User: The target is a bacterial DapH/DapD/GlmU-related protein.

Target sequence: NFIKIGKRSNIQDLSTVHVWHREFDKKGKLRDAGFPTIIGDDVTIGHNCVIHACVIKNRVLIGMNAVIMDNALIEEDSIVGAGSVVTKGKKFPPRSLILGNPAKFVRELNDEEVSFLKQSALNYVDFKNEFLKDL

Starting binder sequence: SKELLKQVKKAYFDDKDYARAVQLLIELAKNADPEMMVTIDMFIAMIMQAIEKSNDKKAKKIVWKYLKELGKAAKEQSAKIVEEAENN

Expert: All structures and binding effects here come from calculation, not measurement.

User: The first step is K9H+I44L+M48K+E52V. Binder K9 hydrogen-bonds to the backbone of target K133 and L135, I44 touches target M64, M48 touches target Q12 and H47, and E52 lies near like-charged target D13. What happens?

Expert: The combination is predicted to be very damaging. No reliable binding pose emerges, and no single substitution can be blamed.

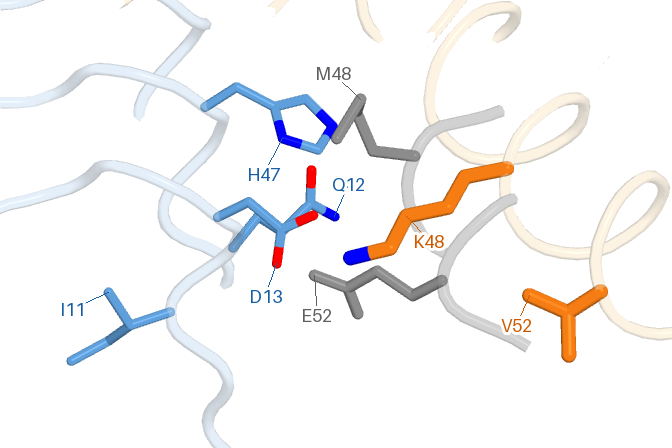
M48K and E52V near target Q12, D13 and H47, with old side chains gray, new ones orange and target residues blue. Throughout, dashed lines are the polar contacts of just the one model drawn; some don't hold up in repeat predictions, and the text doesn't count them.

User: What about M42R? That methionine, in binder helix 3, rests against target E113, F116, F131 and L132.

Expert: The calculation strongly disfavors it. Arginine keeps only target F116, and binder K9 and F13 lose target K133. A charge probably suits this largely hydrophobic patch poorly, despite the nearby glutamate.

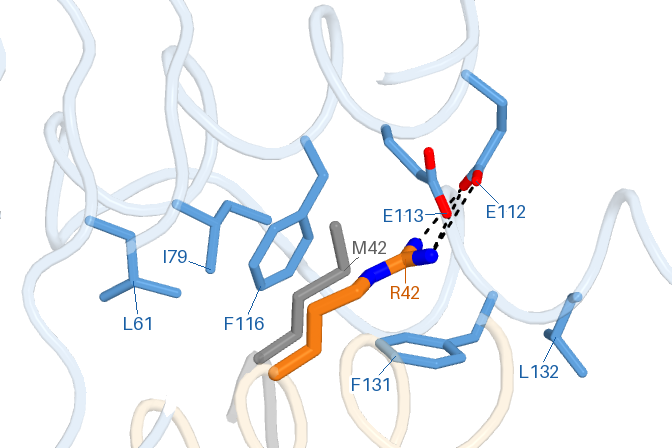
M42R with target E113, F116, F131 and L132.

User: And A74N, where the helix 4 alanine only grazes target A82?

Expert: It is predicted to diminish binding sharply. The complex has no dependable model, so the cause is uncertain, but a larger polar group may not fit there.

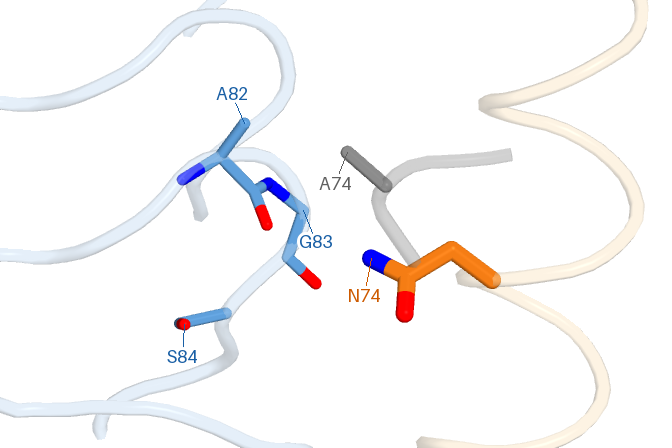
A74N overlaid on the parent pose, beside target A82, G83 and S84.

User: L70K replaces a leucine lying against target M64. How does it fare?

Expert: This is also predicted to be highly damaging, and the pose becomes uncertain. Lysine plausibly puts a charge where the methionine needs a nonpolar partner.

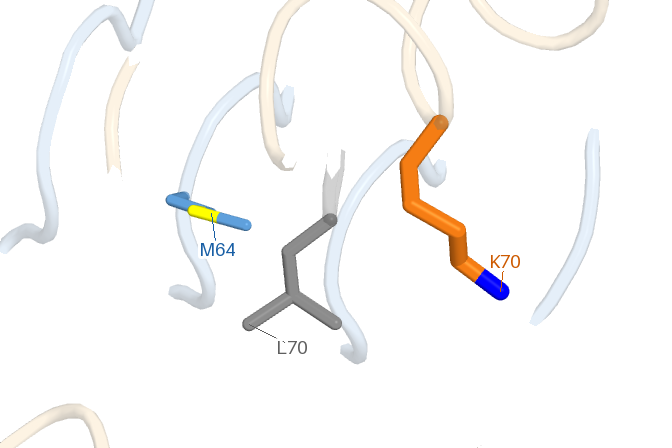
L70K overlaid on the parent pose, beside target M64.

User: What does K9L do to the helix 1 lysine that bonds to the backbone of target K133 and L135?

Expert: Predicted binding falls steeply. Leucine finds no lasting contact and the binder shifts, with its L5 leaving target L135. Losing the lysine's hydrogen bonds may loosen this edge.

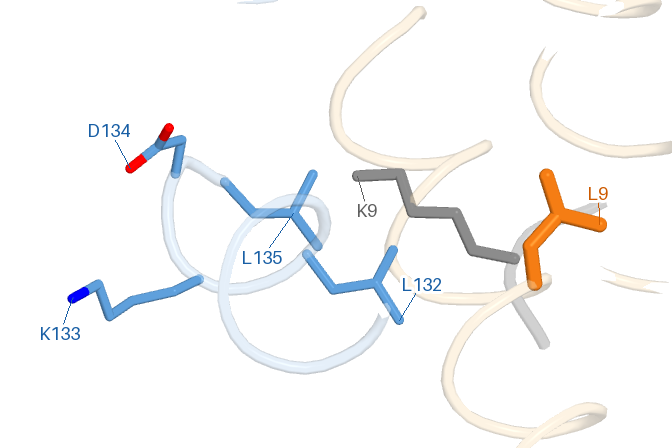
K9L near target L132, K133, D134 and L135.

User: Next is P34Y, at a helix 3 proline touching target V106.

Expert: It is strongly disfavored by the calculation. Tyrosine reaches target L97, V106 and R107, while binder F13 loses target L132. The contacts do not readily explain so large a drop.

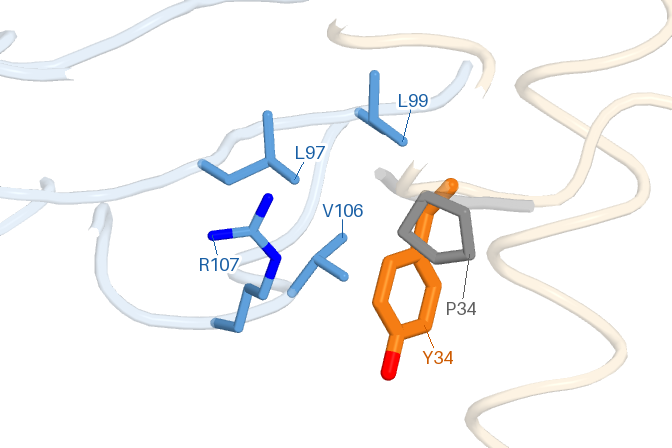
P34Y with target L97, V106 and R107.

User: How about G71S? This helix 4 glycine just brushes target M64 and N65.

Expert: G71S is predicted to be advantageous and joins the parent sequence. Serine sits against target N65 and hydrogen-bonds to it, while binder Y12 gains a hydrogen bond to target N129. A small hydroxyl likely supplies a polar partner without crowding the loop, and serine may also steady the helix.

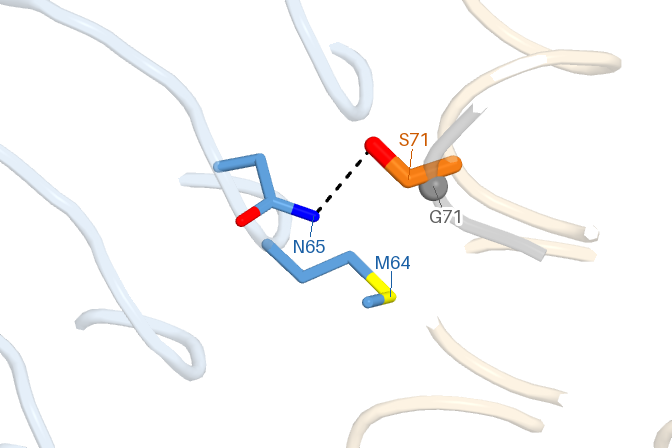
G71S beside target M64 and N65.

User: T39Y changes a threonine in contact with target L135. What follows?

Expert: The substitution is predicted to diminish binding. Tyrosine still touches target L135, but the bond from binder Y12 to target N129 disappears, and binder M46 loses target V125 and K128. The bulky ring may nudge this part of the target away.

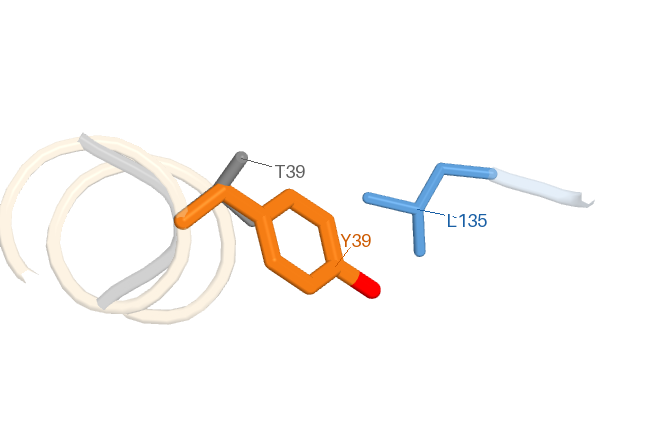
T39Y beside target L135.

User: And I44M, where isoleucine leans on target M64?

Expert: The calculation disfavors it heavily. Methionine keeps that contact, but the pose moves, separating binder P34 from target V106 and binder V38 from target I79. Isoleucine's branched shape may help seat the helix.

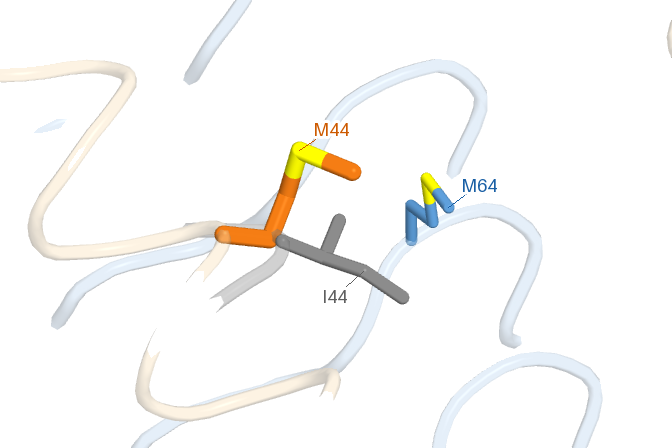
I44M beside target M64.

User: V38M alters a valine nestled among target I79, L97 and E113. Is it tolerated?

Expert: No, it is predicted to be severely damaging. Methionine touches the same three residues, but binder M46 loses target F116. The longer chain probably overfills a space suited to valine.

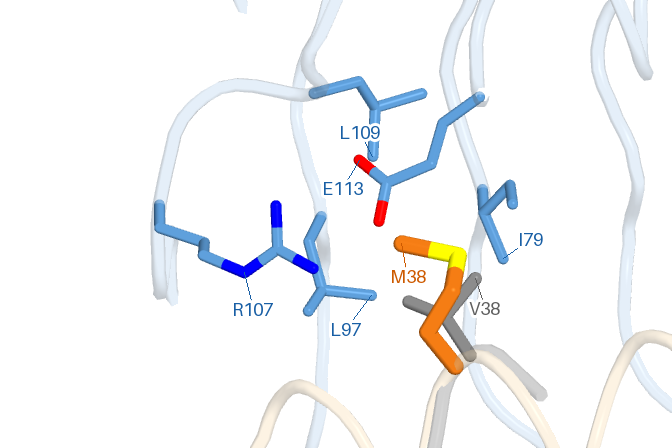
V38M among target I79, L97 and E113.

User: What of E35F? The glutamate makes only glancing contact with target R107 and E113.

Expert: Predicted binding is greatly diminished. Phenylalanine lies against target R107, while the backbone of binder A45 loses its hydrogen bond to target Q12. The ring may be a poor substitute for an acid beside arginine.

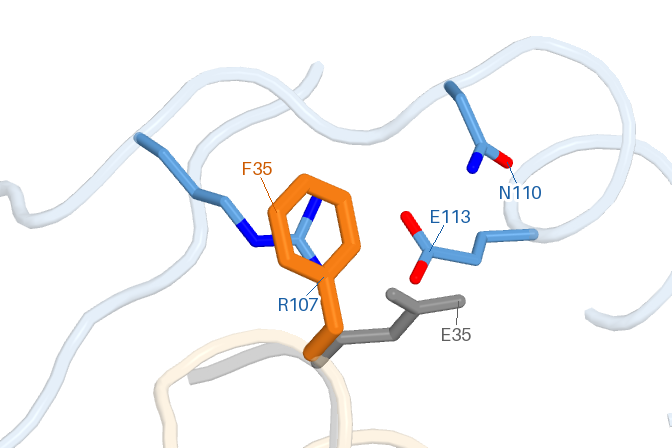
E35F near target R107, N110 and E113.

User: M42L returns to the methionine touching target E113, F116, F131 and L132. What is the result?

Expert: It too is strongly disfavored by the calculation. Leucine retains the three hydrophobic partners but loses target E113, and binder V38 loses target I79. Since arginine also fares badly, the site seems to need both methionine's nonpolar character and its flexible reach.

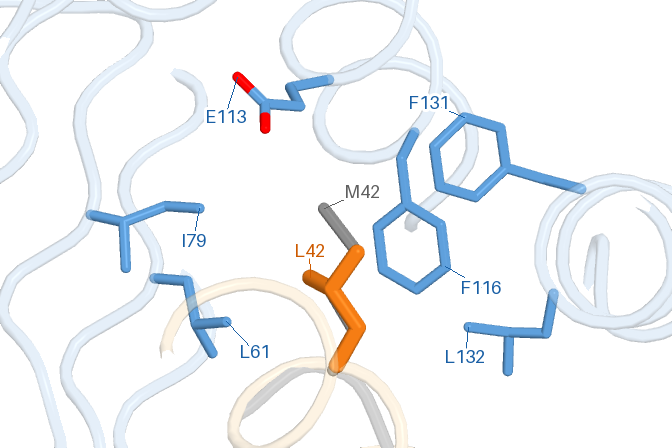
M42L with target E113, F116, F131 and L132.

User: Now M48E, at the methionine resting on target Q12 and H47.

Expert: This is predicted to boost binding, so the parent sequence now carries G71S+M48E. Glutamate contacts target G46, H47 and M64 and hydrogen-bonds to the H47 backbone. Its carboxylate likely anchors the helix to this loop as methionine cannot, outweighing lost contacts with target N129.

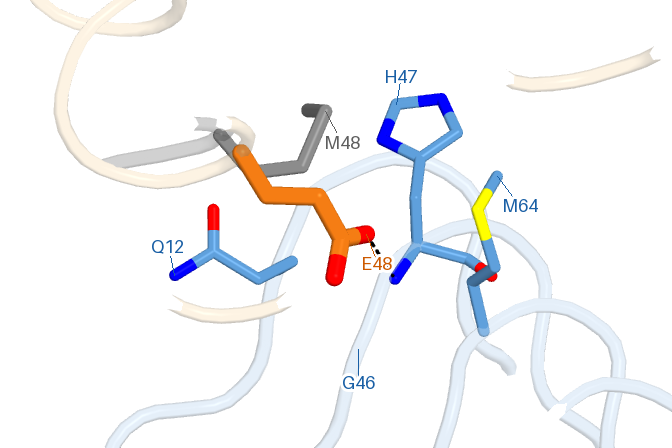
M48E with target Q12, G46, H47 and M64.

User: Consider P34Y+M42I+Q49E+L67I. The original binder residues touch, respectively, target V106, the patch around F116, F127 and M64.

Expert: Together they are predicted to be very damaging, and no trustworthy pose is found. P34Y alone and other replacements of binder M42 are already disfavored, so little can be concluded about Q49E or L67I.

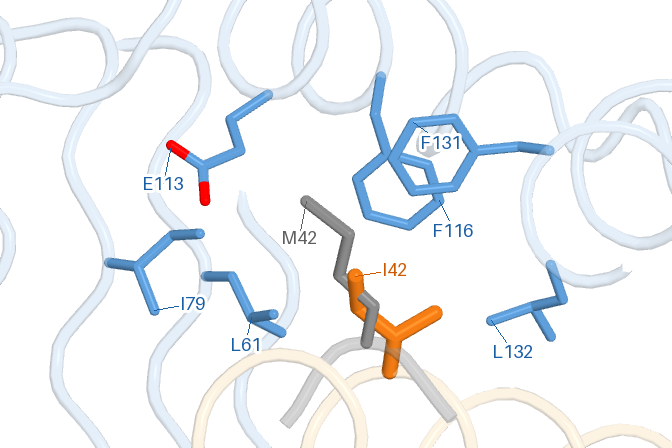
M42I near target E113, F116, F131 and L132.

User: What about I44L by itself, again opposite target M64?

Expert: It is predicted to diminish binding greatly. Leucine holds that contact, but the binder shifts and its V38 leaves target L97 and E113. Both leucine and methionine move the pose, suggesting that shape matters here beyond hydrophobicity.

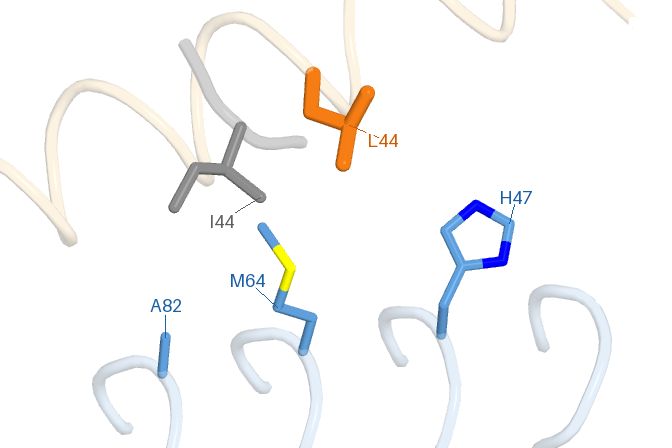
I44L near target H47, M64 and A82.

User: D41L replaces an aspartate that touches target G81 and hydrogen-bonds to the A82 backbone. How does that go?

Expert: It is predicted to be tolerated, with essentially no change, and the parent sequence stays as it is. Leucine lies against target G81 and A82, so nonpolar contact may offset the missing hydrogen bond.

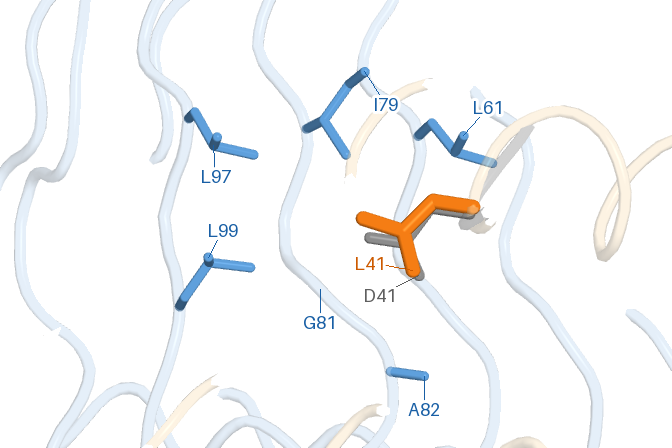
D41L with target I79, G81, A82 and L97.

User: And P34S+D41L+A50V+W64M? Binder P34 touches target V106, D41 meets target G81 and A82, A50 has no consistent partner, and W64 touches target H47.

Expert: The set is favored by the calculation and becomes the parent sequence. Binder S34 hydrogen-bonds to target R107, L41 covers target G81 and A82, V50 still has no regular partner, and binder M64 keeps target H47. The new hydrogen bond may help, but no substitution can be singled out, and D41L alone was neutral on the same parent.

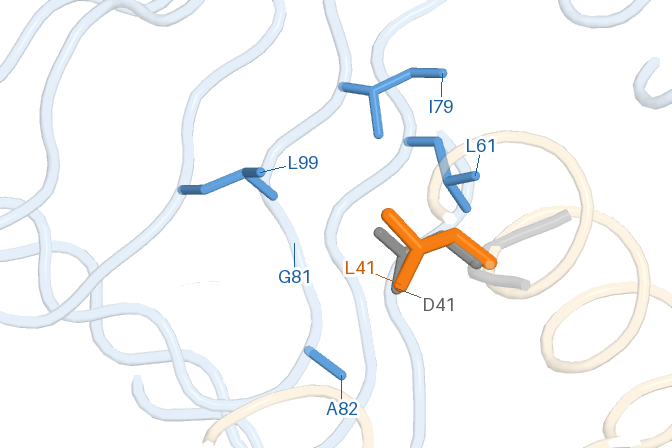
D41L with target L61, I79, G81 and A82.

User: Which design is best overall?

Expert: That last one, carrying P34S+D41L+M48E+A50V+W64M+G71S. It has a confidently modelled interface and is predicted to bind far better than the starting design.

Final binder sequence: SKELLKQVKKAYFDDKDYARAVQLLIELAKNADSEMMVTILMFIAMIEQVIEKSNDKKAKKIVMKYLKELSKAAKEQSAKIVEEAENN

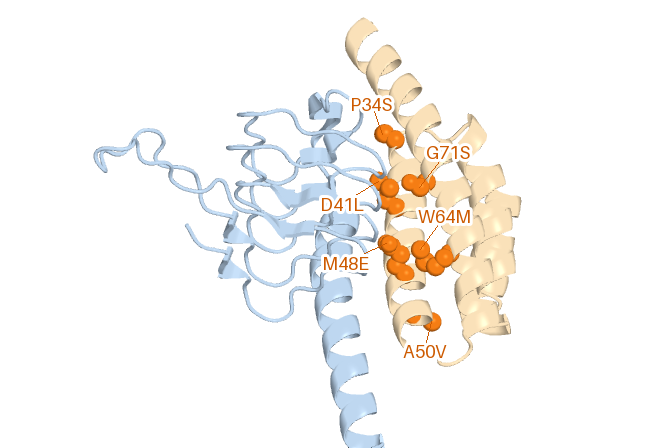
The final complex, with the target pale blue, the binder pale orange and side chains that differ from the start as orange spheres.

User: What does this target want from a binder?

Expert: The predictions favor a closely fitted nonpolar core on helices 3 and 4. That means binder V38 against target L97 and E113, binder M42 and M46 against target F116, and binder I44 and L67 against target M64. Binder I81 and V82 also cover target L99, and E86 forms a salt bridge with target K104, though none of these three was varied.

Around that core, they favor well-placed hydrogen bonds: glutamate at binder position 48 for target H47, and serine at 71 for target N65. Serine at 34 for target R107 has support only in combination. Position 41 accepts aspartate or leucine.

They disfavor positive charge at binder positions 42 and 70, aromatic rings at 34, 35 and 39, larger replacements at 38 and 74, and leucine at 9. Even conservative hydrophobic swaps at 42 and 44 are predicted to cost a great deal of binding.